Researcher: The target is the probable nicotinate-nucleotide adenylyltransferase of Shouchella clausii.

Target sequence: MKRIGLFGGTFDPPHLGHLLIAQEALTAVKLDEVWFVPVSTPPHKERAGLTSGKDRYDMVKAALVQEERFRVCDIELIRKGKSYTIDTVRELKQTYPDDEFFFLIGGDMVNMLPEWRGIDELKQLVTFVAFNRPGASAKSQPDVHFVPFVEVNISSSLIRERLAKGKPIRYFVTPAVEQLIEERNLYGDNNE

Starting minibinder: MKLTERHLSVLEEILEIAAEELEDDDDEEDEELFEKMMELYEELKELKKSGKGGSSEMREALRRFIRAAIRFNDSFYFYFDGDFFFNL

Co-folded model of the target and the binder:
Amino acid sequence: MKRIGLFGGTFDPPHLGHLLIAQEALTAVKLDEVWFVPVSTPPHKERAGLTSGKDRYDMVKAALVQEERFRVCDIELIRKGKSYTIDTVRELKQTYPDDEFFFLIGGDMVNMLPEWRGIDELKQLVTFVAFNRPGASAKSQPDVHFVPFVEVNISSSLIRERLAKGKPIRYFVTPAVEQLIEERNLYGDNNE
Amino acid sequence: MKLTERHLSVLEEILEIAAEELEDDDDEEDEELFEKMMELYEELKELKKSGKGGSSEMREALRRFIRAAIRFNDSFYFYFDGDFFFNL
């Protein structure tokens, strides 16, 4: 029986902000593992500078190489058609019926949980864990476990914008991810 | 929070994906959600253009866009991650 954090994202690219959140989750929730779950790739988004599911999977895998408690899970990448989080969680509970799953979300998005399809069933299958800024108050969701964390204002879109402008991304991503971006010419502005 | 061109680019990406998904989707609610997202996106562009990119009107329109997007496809939540730390 393991305590497993599920950390969804585009990871386009994965960055140090993602790794910091996952590390805080390990300690704050006493998780055994954190699984990074890249969202599926839109079928018609094959422009230069847009990454494939394989590119994002490989970047996440490279980002995680130094931490055995972090894993990348391709369950959403191999699924065809529209994919809801309830579908992912149902499949994981079927495959790992003895494991306890914790779904990681940003604390400022907790008020959007009622819009998720199958949210009542989701709450029966996973424990939602929300990361709040230090000093933030205001929980009106008794089913959500709130933890403090050190926020870093890094996003994938910021990194893509920097690359389009020829700005360095050193220390926003791991060296392995930076190398993959360079080797595969990801996020270049020549074809945008 | 002030609305930036980078924020608008994320919303536009979501709309492109939603339009593509709607091609295989006969759900009337999804069509209505998409139309609402389009209207709110145009409202957000206008608010930013008119200097109201930090207004309460902008925050309400953005909140409504995010709710509609997540209701359409909850995977869109992950497109906001890292870019949109709102007090909504």

Modeller: All structures and binding outcomes here are computed predictions, with no experiment behind them.

Researcher: What do the binder substitutions E20L, E21Q, I66A and N87R do?

Modeller: They are predicted to be neutral, so the starting design remains the baseline. Leucine cannot make E20's hydrogen bonds to target H44, while Q21 settles against target K82 and R87 reaches target N153. The smaller A66 still meets target M112. Gains and losses may cancel.

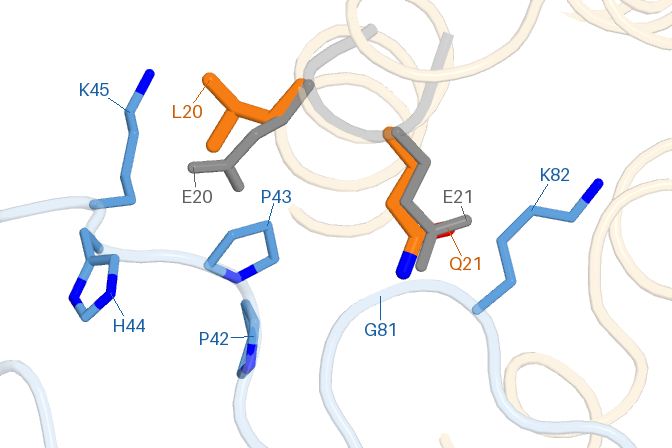
Binder E20L and E21Q near target H44 and K82, with old side chains gray, new ones orange and target residues blue. Here and below, any dashes link polar atoms that lie close in one sampled model; the text counts only contacts that most of the models share.

Researcher: And D74N alone?

Modeller: It is predicted to weaken binding. In the binder's fourth helix, D74 hydrogen-bonds to both the backbone and side chain of target T85. Asparagine stays against target W116 but bonds to the target's R117 backbone instead. A carboxylate accepts hydrogen bonds through both oxygens, which probably suits T85 better than an amide does.

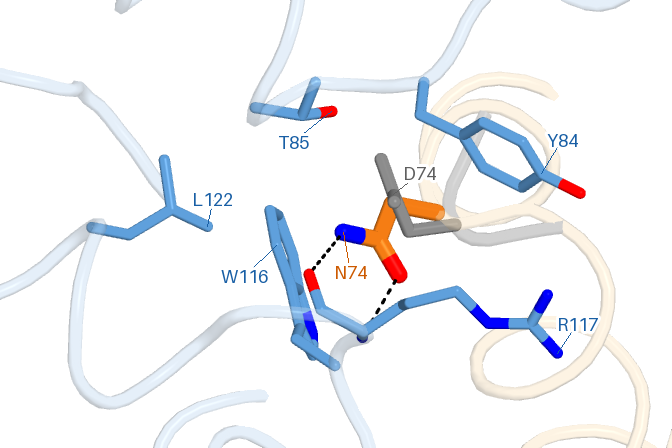
Binder D74N with target Y84, T85, W116 and R117.

Researcher: How about R6K, R63L, Y79H and F85Y?

Modeller: The calculation neither favors nor disfavors this mutant. In the binder's first helix, K6 preserves the salt bridge to target E161 but loses target S157 and L158. L63 leans on target M112, H79 keeps target T10 without V39, and Y85 loses a backbone hydrogen bond to target R133. Positive charge may be enough at position 6.

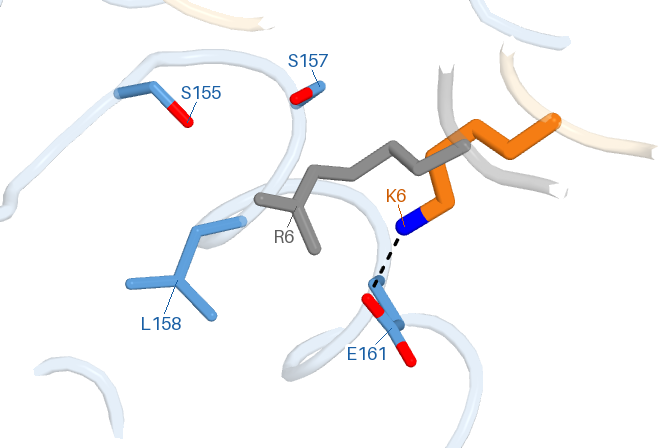
Binder R6K with target S157, L158 and E161.

Researcher: What about E20K, D30I, D74P and Y79M?

Modeller: These are predicted to diminish binding greatly. P74 loses the hydrogen bonds to target T85, I30 loses salt bridges to target K82 and R117, and K20 leaves target H44 for the target's like-charged K80. The binder also shifts on the target. Proline constrains the backbone and offers no polar side chain, but its share of the blame is not isolated.

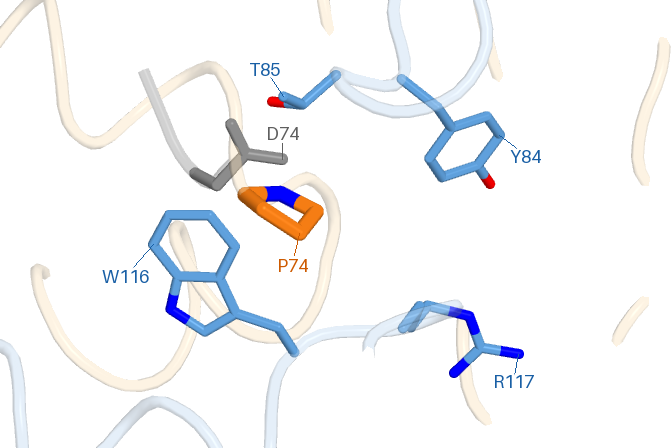
Binder D74P with target Y84, T85 and W116.

Researcher: Take E16D, I66V, F72W and F86R.

Modeller: That mutant is disfavored by the calculation. The shorter D16 no longer forms a salt bridge with target K45. Binder positions 72 and 86 lose backbone hydrogen bonds to target K82 and D108, respectively, while V66 keeps target M112. The new side chains may displace the backbone, though no single culprit emerges.

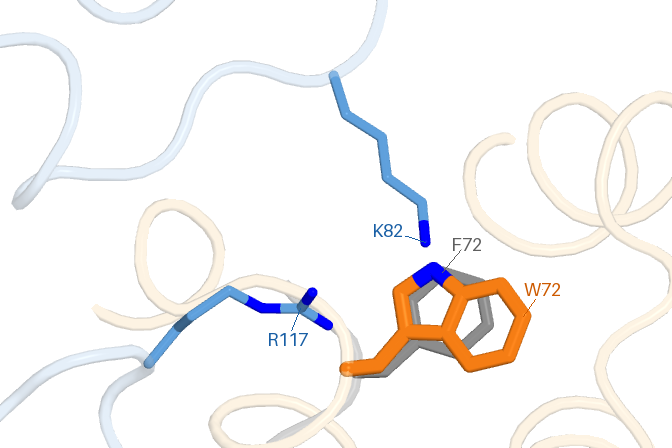
Binder F72W with target K82 and R117.

Researcher: What does R67E do by itself?

Modeller: It is predicted to be neutral. This third-helix position still touches target M112, but now puts an acid near target E115. Binder R71 gains a salt bridge to E115 as it leaves target R117, which may offset the repulsion.

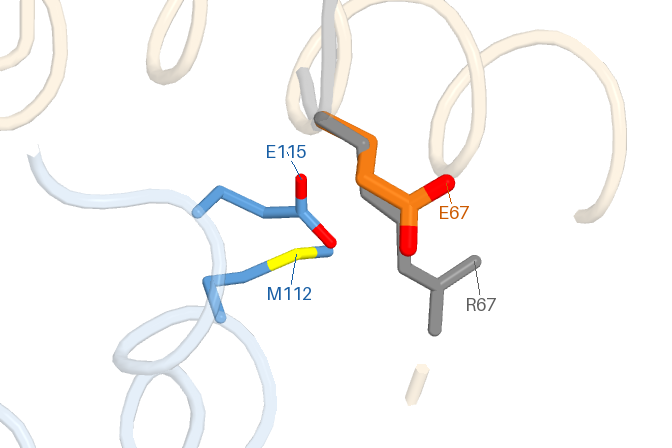
Binder R67E with target M112 and E115.

Researcher: And R6M, R67L, F72W and D83T?

Modeller: The combination is predicted to be deleterious. Uncharged M6 loses the salt bridge to target E161 and the hydrogen bond to target S157. T83 also lets go of S157 while still bonding to target S155. W72 again lacks the backbone bond to target K82, and L67 retains only target M112. Thinning the polar network around S157 plausibly contributes.

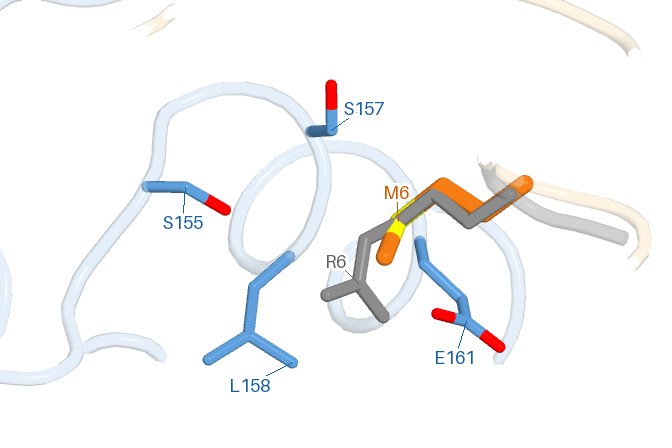
Binder R6M with target S155, S157 and E161.

Researcher: How do D30V, R67V, F78W and Y79E fare?

Modeller: They are predicted to weaken binding. V30 cannot pair with target K82 and R117 as aspartate does. E79 loses target V39, putting a charge where an aromatic ring meets a nonpolar side chain. V67 and W78 keep their predecessors' partners, so the contacts point toward positions 30 and 79 without proving either responsible.

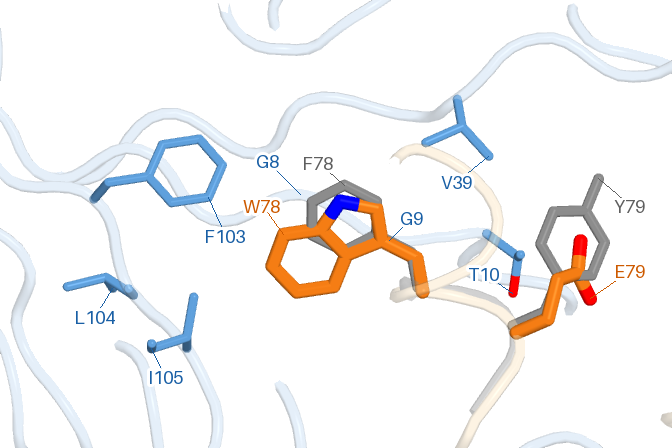
Binder F78W and Y79E with target G8, G9, T10, V39 and F103.

Researcher: What of L47F, F78Y, N87F and L88I?

Modeller: Predicted binding is about the same. Y78 stays against target G8, G9 and V39 but loses target F103, perhaps because its hydroxyl fits poorly beside that ring. Binder F47 and F87 have no stable partner and I88 only grazes target D108, so they probably matter little.

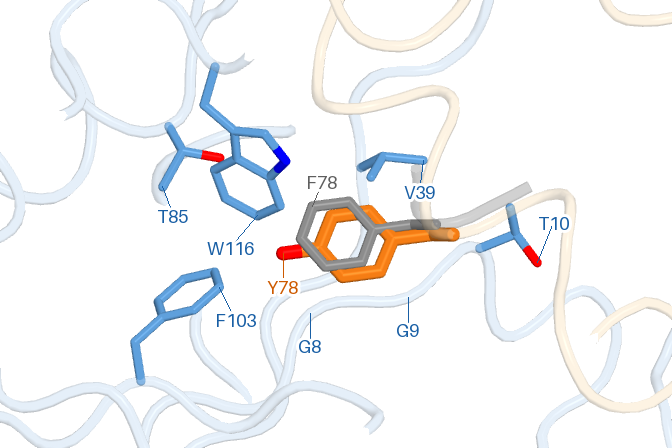
Binder F78Y with target G8, G9, V39 and F103.

Researcher: And the single substitution R71W?

Modeller: It is predicted to diminish binding. Tryptophan keeps target E115 and removes a positive charge near target R117, but the backbone hydrogen bond to R117 disappears, and binder N73 loses target K82. Some neutral mutants lose that bond too, but in them R71 pairs with E115. Tryptophan may cost more because it has no such alternative.

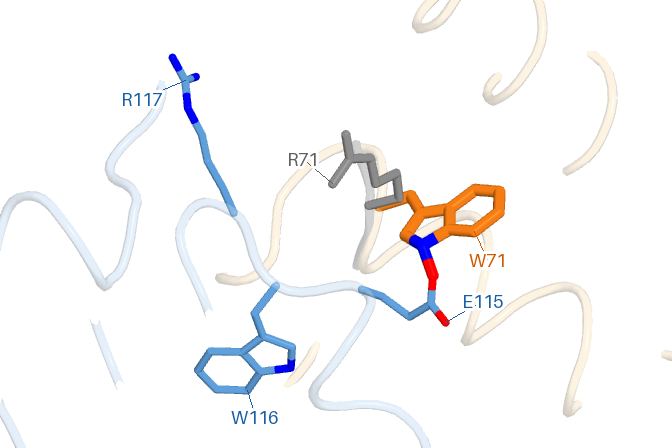
Binder R71W with target E115, W116 and R117.

Researcher: What happens with E20W, R67K, D74Y and Y79S?

Modeller: This mutant is predicted to be neutral. Y74 has no lasting contact and W20 loses target H44, while K67 keeps its partners. The binder shifts, with S79 bonding to the target's G106 backbone, D27 pairing with target R117 and D30 bonding to target Y84. That different arrangement may compensate for losing target T85.

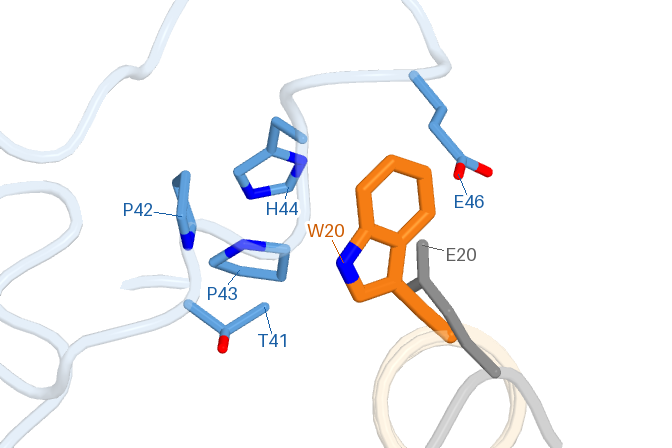
Binder E20W with target T41, P43 and H44.

Researcher: How about S75T?

Modeller: It is predicted to strengthen binding, and this mutant becomes the baseline. In the fourth helix, S75 touches target V39 and bonds to the target's S83 backbone, whereas T75 only brushes them, so local contacts don't explain the gain. Further along, binder D81 gains hydrogen bonds to target H15 and the S156 backbone. Threonine's branching may help position that loop.

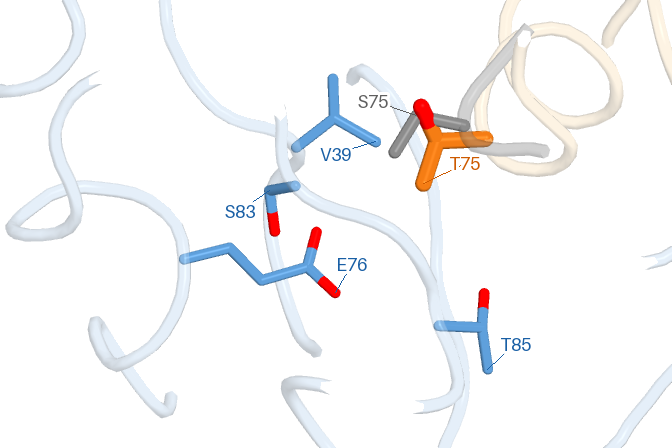
Binder S75T with target V39, S83 and T85.

Researcher: With T75 carried forward, what does E21W do?

Modeller: The calculation is indifferent to it. The large ring keeps target K82 and spreads over target T41, P42 and G81. Covering more of these loops does not by itself improve the prediction, and E21 stays.

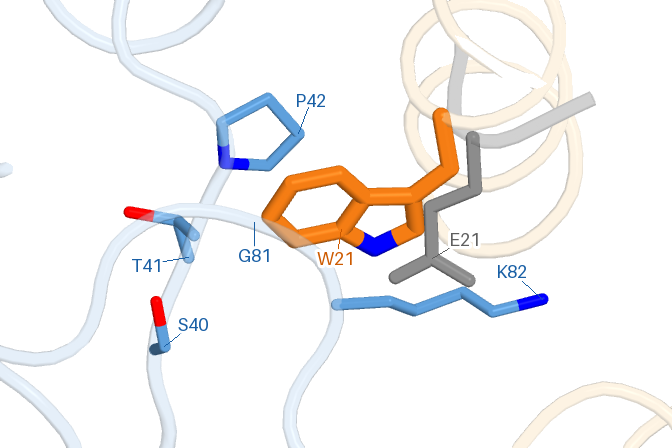
Binder E21W with target T41, P42, G81 and K82.

Researcher: And R67M, D74L, G82Y and F84Q?

Modeller: They are predicted to be strongly deleterious. L74 loses target T85 and W116, and M67 cannot keep the baseline's salt bridge to target E115. Binder Y82 and Q84 make only glancing contacts. The binder shifts, and its R6 no longer rests against target S157 and L158. Unlike in the D74Y mutant, rearrangement apparently fails to compensate.

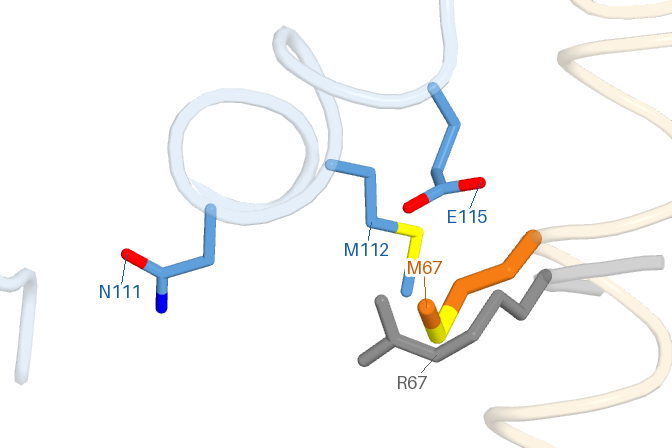
Binder R67M with target N111, M112 and E115.

Researcher: What about F85S alone?

Modeller: It is predicted to leave binding about level, so the baseline stands. In this baseline, the loop residue F85 only skims target R133, and serine has no regular partner. Binder D81 also loses its contacts with target H15, S155 and S156, which casts doubt on them as the explanation for S75T.

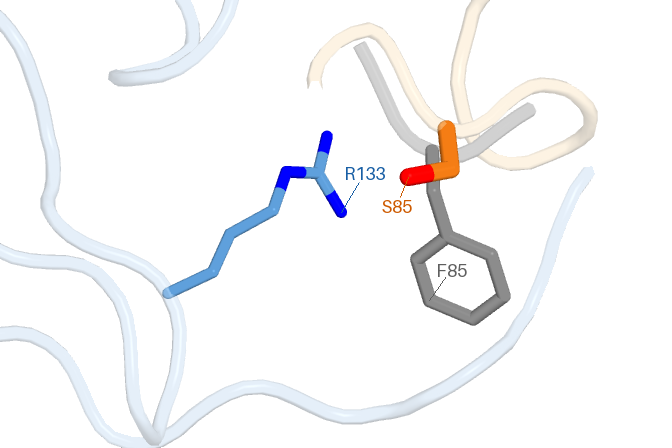
Binder F85S with target R133.

Researcher: How do R6N, R67M, D74H and D83Q come out?

Modeller: The calculation strongly disfavors them. H74 preserves the hydrogen bonds to target T85, so those alone do not secure the interface. N6 and M67 lose salt bridges to target E161 and E115, respectively, and both N6 and Q83 lose hydrogen bonds to target S155. These losses may add up, though a cost from histidine cannot be excluded.

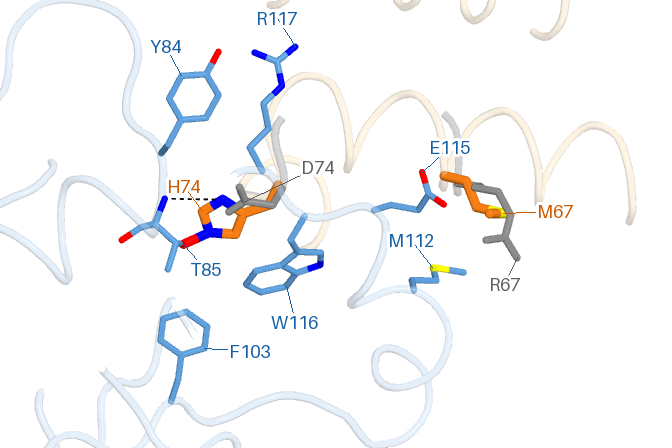
Binder D74H and R67M with target T85, M112, E115 and W116.

Researcher: What does F78A do on its own?

Modeller: It is predicted to be neutral, and the baseline keeps F78. Alanine retains target G9 and V39 but no longer reaches target G8 and F103. Next to it, binder Y77 loses target M109 and trades its hydrogen bond to the target's G106 backbone for one to the G8 backbone. The ring at position 78 seems dispensable, perhaps because its neighbors adjust.

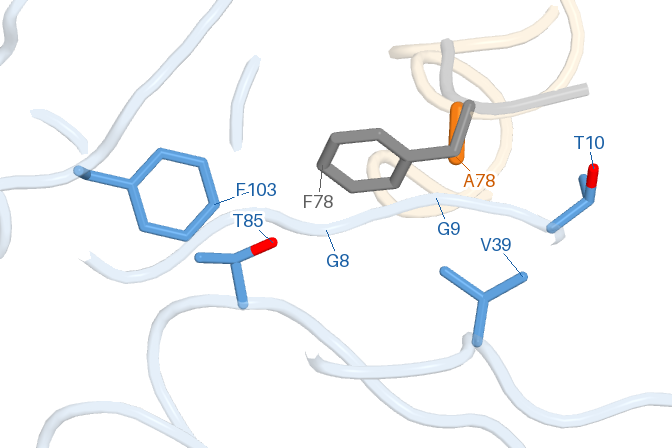
Binder F78A with target G8, G9, V39 and F103.

Researcher: And E16Q, I17T, D27E and F85S?

Modeller: Together they are predicted to boost binding, and all are carried forward. Q16 sits more fully against target H44, T17 keeps target P42, and S85 stays free. Loop residue E27 gains a salt bridge to target R117, plausibly because glutamate reaches further than aspartate. F85S is neutral alone, suggesting that the others contribute, but none is isolated.

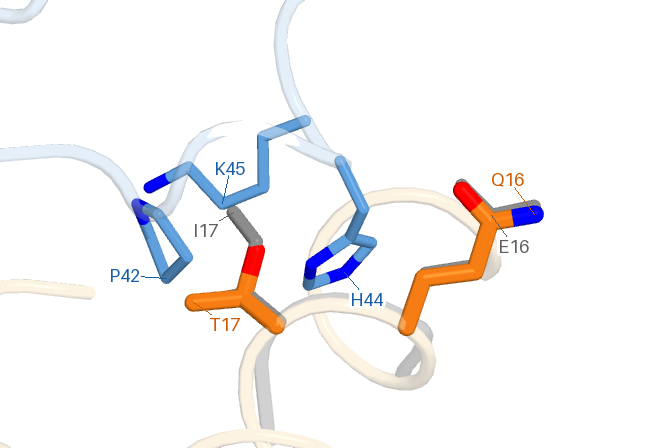
Binder I17T and E16Q with target P42, H44 and K45.

Researcher: Which design is best overall?

Modeller: The one carrying E16Q, I17T, D27E, S75T and F85S. It is predicted to bind far better than the start, and its interface is modelled with confidence.

Final sequence: MKLTERHLSVLEEILQTAAEELEDDDEEEDEELFEKMMELYEELKELKKSGKGGSSEMREALRRFIRAAIRFNDTFYFYFDGDFSFNL

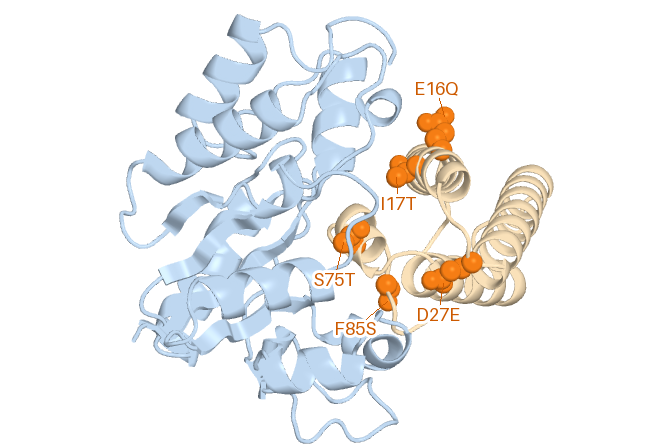
The whole final complex, with the target pale blue, the binder pale orange and the side chains that differ from the start as orange spheres.

Researcher: What does this target want from a binder?

Modeller: Single substitutions give the firmest guidance. At binder position 74, the predictions favor aspartate, which bonds to target T85. They also favor threonine over serine at 75, and arginine over tryptophan at 71, beside target E115.

Combined substitutions suggest, less surely, a positive side chain at binder position 6 for target E161, aspartate at 83 for target S155 and S157, and acids at 27 and 30 for target R117 and K82. Binder Y77 lies against target I105, M109 and W116, though no mutant tests it.

The calculation disfavors asparagine at 74, and mutants containing proline, leucine or histidine there. It also disfavors those with an uncharged residue at 6, a nonpolar one at 30 or tryptophan at 72. Extra bulk at 21 brings no predicted gain, and small side chains are tolerated at 78 and 85.